Q: The target is an Lrp/AsnC family transcriptional regulator from Archaea, and the binder is a nanobody.
Target sequence: MARGFVLIDVEPGKEMEAFRGFKRVKGVVEATPLLGDIDFLLIVEAETANDIAKIVINHIRKVVGVVSTKTLVEDEFLKHFEDLI
Starting nanobody sequence: QVQLQQSGGGLVQAGGSLRLSCAASGRTSSIIAVGWFRQAPGKEREFVGGIFWSDGTTTYADSVRGRFTISRDDAKATVYLQMNSLKPEDTAVYYCATLLILTVGLLRQLYLIWGQGTQVTVSS

This is the structural model for those sequences.
């Protein structure tokens, strides 16, 4: 089991539509709207890190309004969380 | 408002041990992760190790793996860094950093809060 953190920017005005879209993606266990430069933090769980990448590319990036994504797997997140803000 | 108080540093001979503490006070619900970082004079700050709050999963930099251990006390909102088999190259100012989500109105906001830093000096 692997865990990933996906930082997402969404087109202004499509935040609620995107939020509902994220909730429908299998493997997304948490979707948290944020203030500031990043619009959402998603927590994604899957069997492997490669499976997390597939979820991001094939499903999360396809949600209406998504402009960009940045994915950090669990240990990368811990090593780099100072750089997120 | 959340504040971090660090303690536990000092001077120790090579091969010795120290335990650093990082205590959070204030509105401490929604801690995501706590990380330990260090910065030696003239060098960039580097990651030492970190812990996820939800399940206690830890990760360490290669340079300290096997020698340093992170633990936590949920009730006190406190994280510890146990440093064993210390070497002169471990000499640095050690910082804890806490990543939180706090609710502001209807939206959540991601915060990164740094402790004040603790000097660790390892003599040969």
Residues are counted straight along each chain. The structures and the effects on binding are all computed, read from a model's scoring of predicted interfaces, and none was measured. Take F52Y first, in the binder's CDR2 loop. What does this mutation do?

A: The variant ranks lower than the starting design, which therefore remains the best design so far. The binder's F52 packs against the target's F5, E74, F77 and L78, a largely greasy surface. Y52 is not placed with confidence, so its own contacts can't be read. A likely reason is polarity: tyrosine adds a hydroxyl to a ring that sits mostly among hydrophobic side chains.

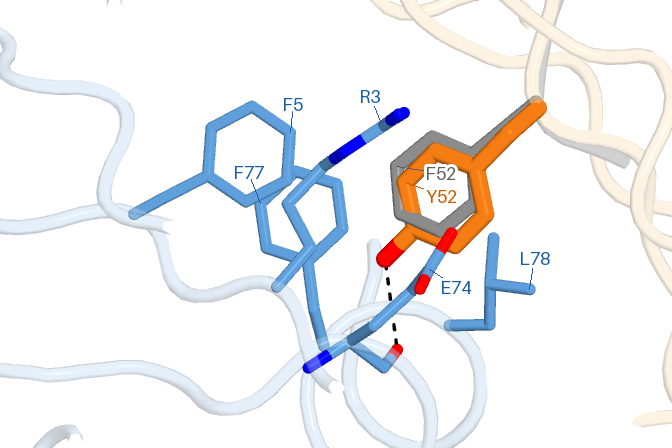
Close-up of F52Y with the target's R3, F5, E74, F77 and L78, showing the old side chain in gray, the new one in orange and the target's residues in blue. Throughout, dashed lines are the polar contacts of just the one model drawn; some don't hold up in repeat predictions, and the text doesn't count them.

Q: Now L107G, in the binder's CDR3, also made on the starting design. What happens when that side chain is removed?

A: This variant is predicted to bind more tightly, and it becomes the best design so far. L107 packs on the target's L35, while G107 hardly meets it. The binder's I101 also loses its packing on the target's T32. The contact list shows only losses, so it doesn't explain the gain. Perhaps a bulky side chain is simply a poor fit here.

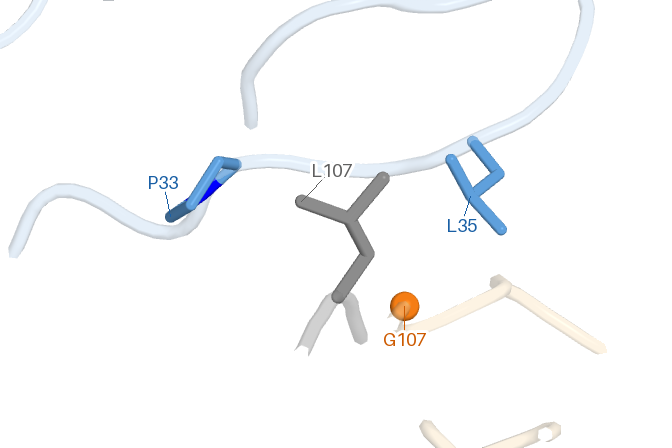
Close-up of L107G with the target's P33 and L35.

Q: With G107 in place, consider F52R/S54G/L99I. The first two mutations are in CDR2 and the third is in CDR3.

A: The predicted loss is large, and the G107 design stays in front. Before the change, F52 packs on the target's R3, F5, E74, F77 and L78, S54 hydrogen-bonds to R3, and L99 packs on F77 and F81. None of the three replacements is confidently placed. R52 would bring a positive charge near the target's R3 and into a greasy area, which may hurt, but the three mutations can't be judged separately.

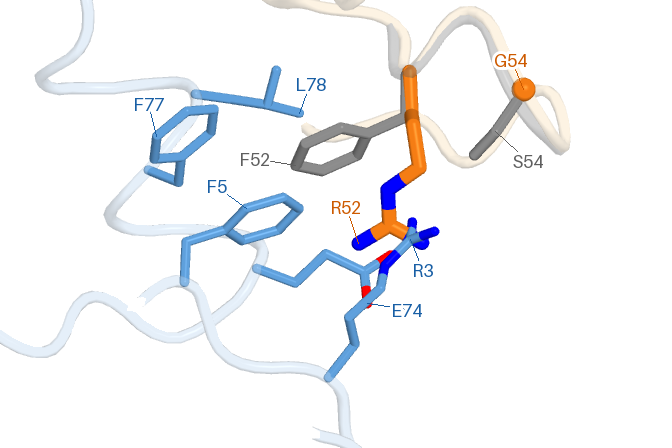
Close-up of F52R and S54G, with the variant laid onto the earlier design's pose, and the target's R3, F5, E74, F77 and L78.

Q: Next is L110N, a single mutation in CDR3. What does a polar side chain of similar size do there?

A: It ranks far lower, so L110 is kept. That leucine packs on the target's L34 and I85, two hydrophobic residues. The model gives N110 no dependable position. The probable cause is polarity, since asparagine's amide gains little from greasy neighbors.

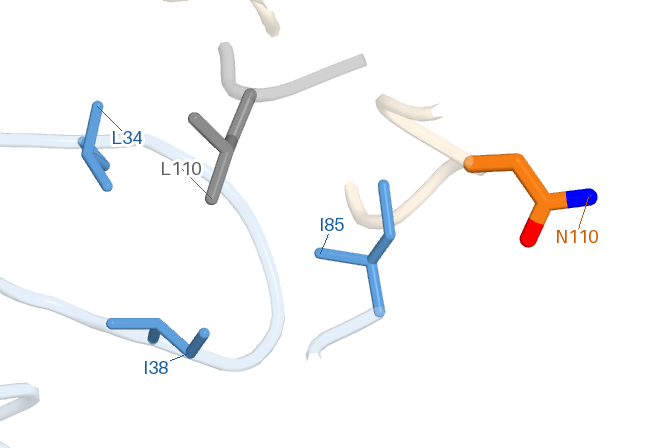
Close-up of L110N, with the variant laid onto the earlier design's pose, and the target's L34, I38 and I85.

Q: What about A33P/G35A/L99F, which changes two CDR1 positions and one in CDR3?

A: It is predicted to bind much more weakly, and the best design so far is unchanged. A33 packs on the target's F81, G35 only grazes that same residue, and L99 packs on F77 and F81. In the variant, none of the three new residues has a reliable placement. Proline restricts the backbone, which could disturb CDR1, yet the trial doesn't show which mutation does the damage.

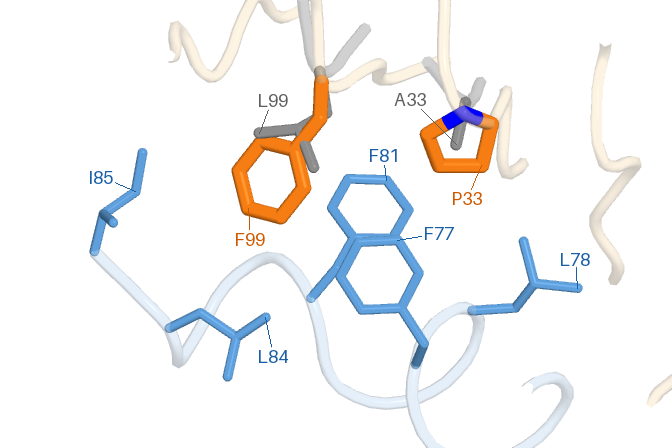
Close-up of L99F and A33P with the target's F77, L78, F81, L84 and I85.

Q: F52V/T57Q/T59R puts three mutations into CDR2. T59 lies next to the target's D75, so does an arginine there help?

A: Not in this company: the variant ranks far lower and isn't carried forward. F52 has its broad packing on R3, F5, E74, F77 and L78, T57 lightly touches R3 and E74, and T59 both packs on D75 and hydrogen-bonds to it. All three replacements lack a confident position. Valine is smaller than phenylalanine and may fill the greasy surface less well, though the individual effects remain mixed together.

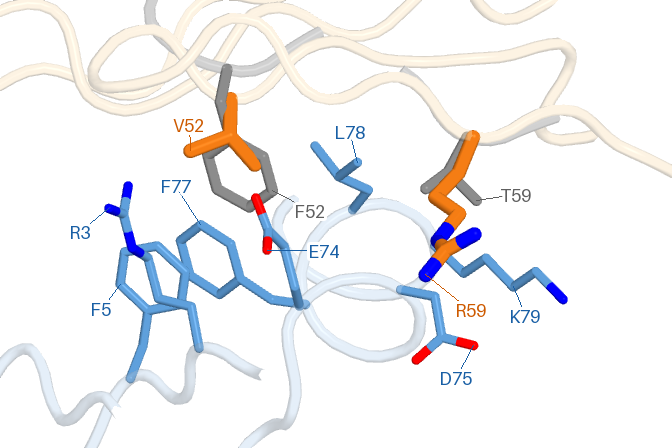
Close-up of F52V and T59R with the target's R3, F5, E74, D75, F77, L78 and K79.

Q: L99W now changes L99 on its own. Does a large aromatic side chain in CDR3 reach more of the target?

A: It does, but the variant still ranks lower, so L99 stays. L99 packs on the target's F77 and F81. W99 keeps both, adds L84 and I85, and its side chain hydrogen-bonds to the backbone of F81. Elsewhere, the binder's A33 trades F81 for F77, F47 loses K79, and T59 loses its hydrogen bond to D75. The larger ring may be crowding its surroundings, at a cost that its own new contacts don't repay.

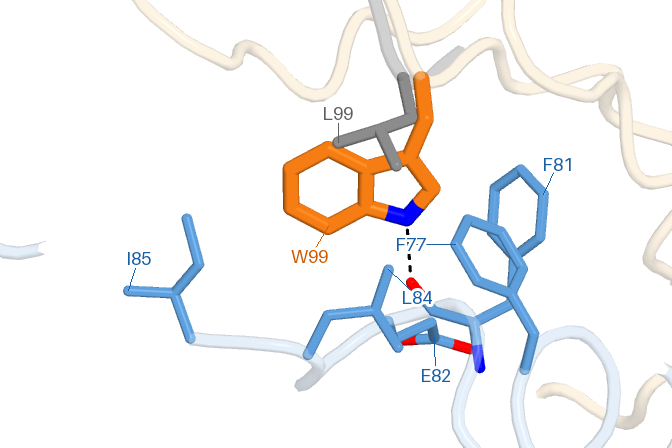
Close-up of L99W with the target's F77, F81, E82, L84 and I85.

Q: D55K reverses a charge in CDR2. How does the interface take it?

A: Badly, with a large predicted loss, and D55 is retained. The aspartate forms a salt bridge with the target's R3. K55 has no trustworthy placement, but the charge offers a plain explanation: lysine and arginine are both positive, so an attraction would become a repulsion.

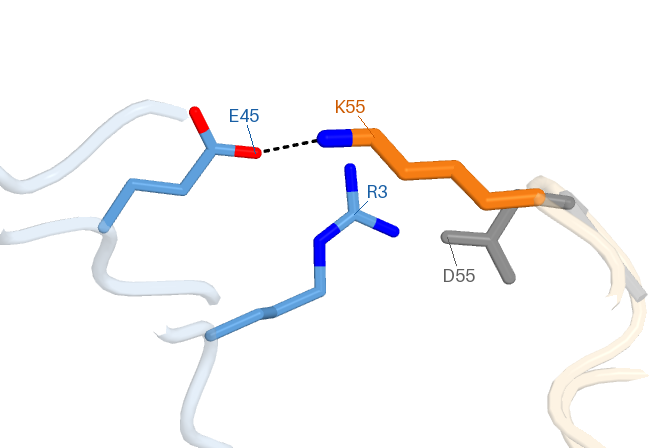
Close-up of D55K with the target's R3 and E45.

Q: Position 107 comes up again with G107M, which puts a long, flexible, hydrophobic side chain where the best design so far has none.

A: The variant is predicted to bind far more weakly, and G107 remains. M107 does pack on the target's L35, which the glycine barely meets, so the added contact comes with a worse ranking. Together with L107G, this suggests that bulk at this position costs more than contact with L35 returns.

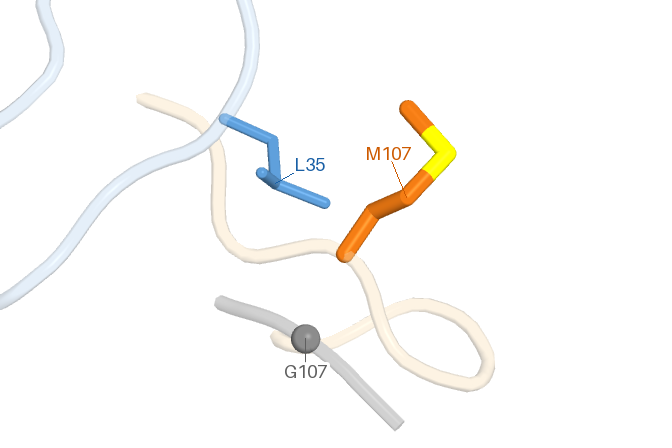
Close-up of G107M with the target's L35.

Q: T59K/Q109I/L110H combines one CDR2 mutation with two in CDR3. What is the result?

A: Another large predicted loss, leaving the best design so far as it was. T59 packs on and hydrogen-bonds to the target's D75, Q109 packs on L35, and L110 packs on L34 and I85. The new side chains are not confidently positioned. Histidine is more polar than leucine and probably suits L34 and I85 less well, but the shares of K59 and I109 are unknown.

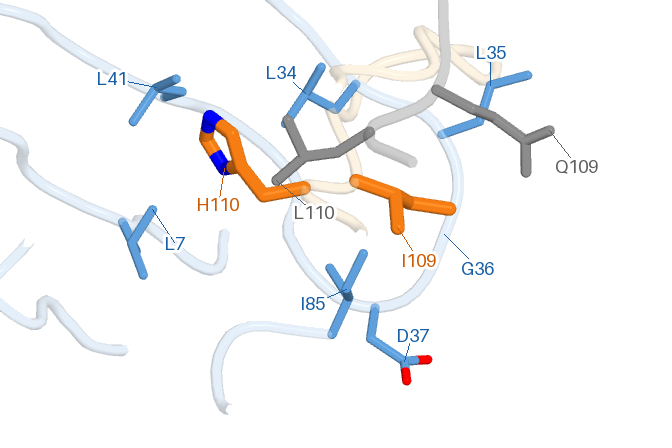
Close-up of L110H and Q109I, with the variant laid onto the earlier design's pose, and the target's L7, L34, L35, G36, D37, L41 and I85.

Q: Back in CDR1, A33V is a small enlargement of a hydrophobic side chain. Does it matter?

A: Yes, it ranks higher and becomes the best design so far. A33 packs only on the target's F81, whereas V33 packs on F77, L78 and F81. The binder's T59 loses its hydrogen bond to D75 at the same time. The extra hydrophobic contact plausibly outweighs that loss.

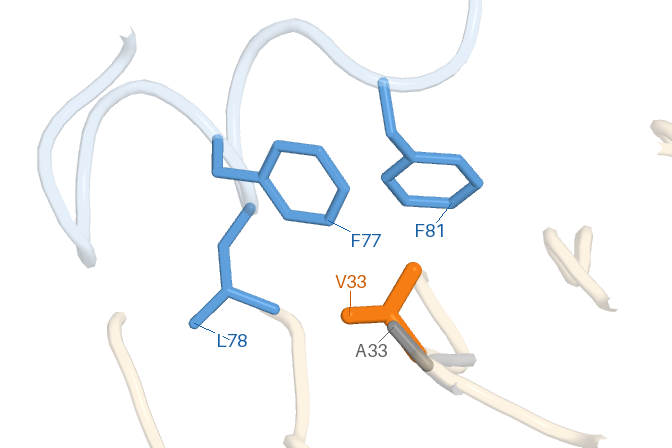
Close-up of A33V with the target's F77, L78 and F81.

Q: On top of V33, try I32L/S54D/Q109R, with one mutation in each of the three CDR loops.

A: The combination brings a predicted gain, and all three mutations are carried forward. D54 forms a salt bridge with the target's R3, which S54 only brushes. R109 packs on L35, where Q109 makes slight contact with L34 and L35. On the debit side, I32 packs on F77 but L32 barely reaches L41, and the binder's D55 now lies near E74, a like charge. The new salt bridge is a reasonable source of the gain, though no variant isolates it.

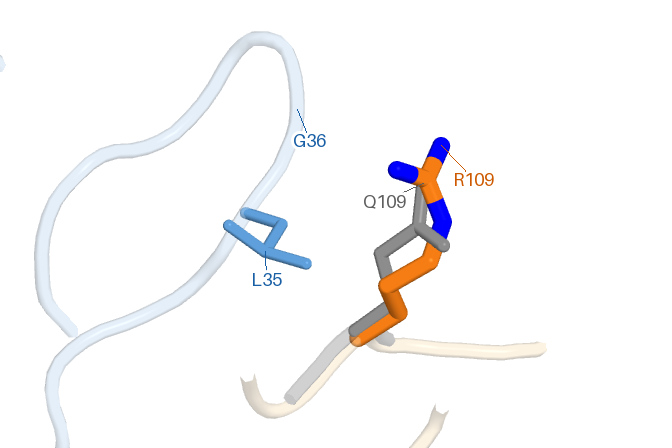
Close-up of Q109R with the target's L35 and G36.

Q: I101F enlarges a CDR3 residue that only skims the target's T32, L34 and L41. What follows?

A: F101 packs properly on all three, yet the variant ranks lower and I101 is kept. Nothing in the listed contacts accounts for the loss. The size of the ring may carry a cost that they don't show.

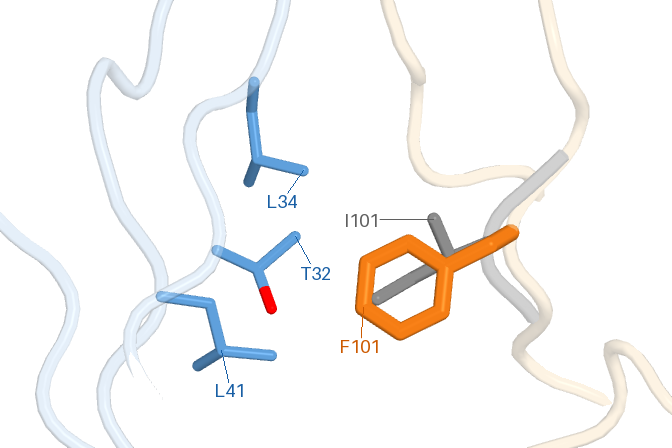
Close-up of I101F with the target's T32, L34 and L41.

Q: T98S/L99F/Y111F makes three modest swaps within CDR3. Do they matter?

A: They are predicted to weaken binding greatly, so none is kept. F99 holds on to the target's F77 and F81 and adds L84 and I85. S98 still lightly touches F81, and F111 still lightly touches I85, just as the old residues do. Elsewhere, the binder's T59 stops packing on K79, while D55 is no longer close to the like-charged E74. These changes don't explain so large a drop, and the mutations can't be told apart.

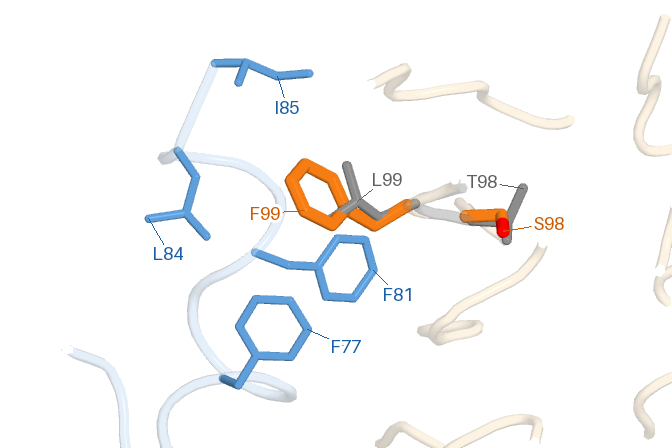
Close-up of L99F and T98S with the target's F77, F81, L84 and I85.

Q: L110Y tests position 110 with an aromatic side chain. Can the site take it?

A: Apparently not: it ranks far lower, and L110 stays. The whole pose shifts. L110 packs on the target's L34 and I85, but Y110 packs on T32, L34 and L41. The binder's L32 gains F77, while R108 loses both its packing on T32 and its backbone hydrogen bond with L35, and L112 loses I85. Tyrosine is probably too large to take leucine's place without disturbing its neighbors.

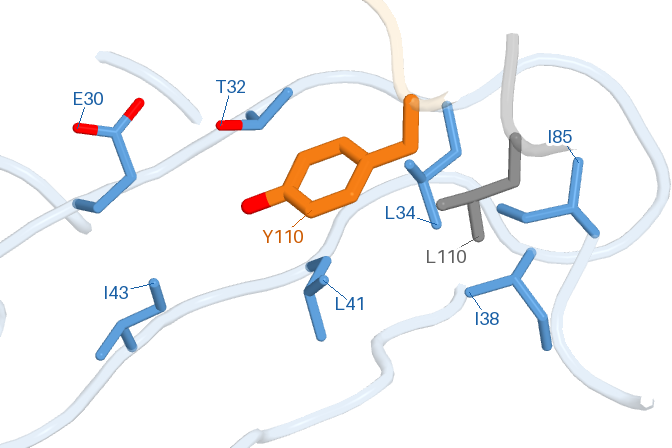
Close-up of L110Y with the target's E30, T32, L34, I38, L41, I43 and I85.

Q: And G50L, which puts a hydrophobic side chain on a CDR2 glycine that slightly touches the target's L78?

A: This variant is predicted to bind much more weakly and is not adopted. L50 packs on F77, the binder's T59 gains E74, and L99 gains F5. In exchange, V33 loses L78, F37 loses E82, and F47 loses K79. The likely reason is size, with the added bulk displacing residues that already pack well.

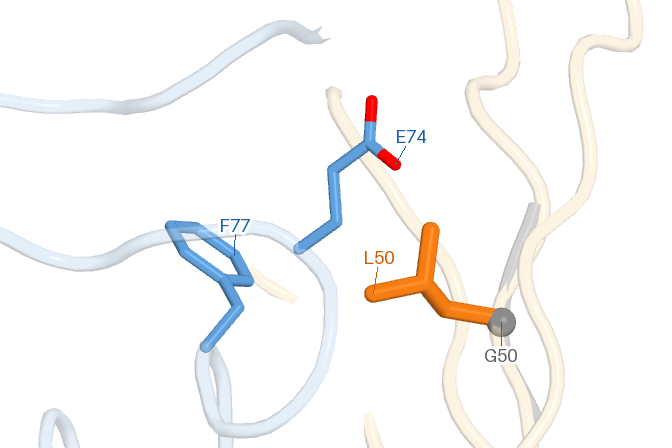
Close-up of G50L, with the old binder laid onto the new pose, and the target's E74 and F77.

Q: Which design stands at the end, and how does it compare with the start?

A: It is the one carrying I32L/A33V/S54D/L107G/Q109R, and it ranks far higher than the starting nanobody, with a confidently predicted interface.
Final nanobody sequence: QVQLQQSGGGLVQAGGSLRLSCAASGRTSSILVVGWFRQAPGKEREFVGGIFWDDGTTTYADSVRGRFTISRDDAKATVYLQMNSLKPEDTAVYYCATLLILTVGLGRRLYLIWGQGTQVTVSS

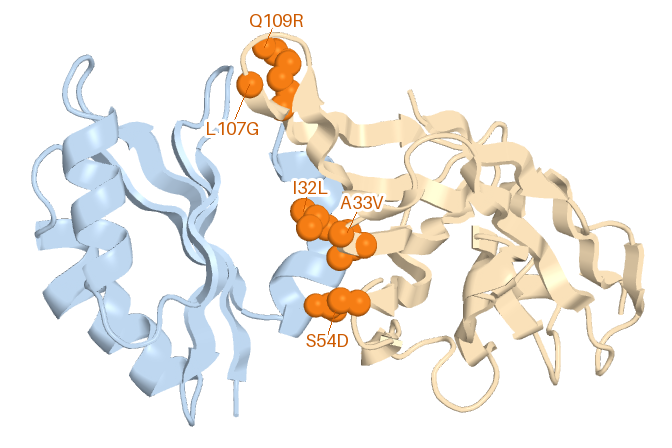
The whole final complex, with the target in pale blue, the binder in pale orange and the side chains that differ from the start as orange spheres.

Q: So what does this target want from a binder?

A: The predictions favor a fitted hydrophobic core with negative charge at one edge. The core faces the target's F77, L78, F81, L34 and I85. Position 52 favors phenylalanine: tyrosine alone ranks lower, and valine and arginine appear only in losing combinations. Position 99 favors leucine over tryptophan, with isoleucine and phenylalanine tested only alongside other mutations. Position 110 also favors leucine, since asparagine and tyrosine each fail alone. At position 33, valine improves on alanine.

At the edge, the target's R3 calls for acidic partners. D55 is strongly preferred to lysine, and D54 looks helpful, although it arrived with L32 and R109, so its share is uncertain.

Avoid bulk where the fit is tight. Glycine is favored at 107 over leucine and methionine, and at 50 over leucine, while I101 is favored over phenylalanine. Several of these larger side chains gain contacts and still rank lower, so more contact is not a reliable sign of tighter predicted binding. The binder's F37, F47, A97, R108, L112 and W114 also line the final interface, but no mutation tests them.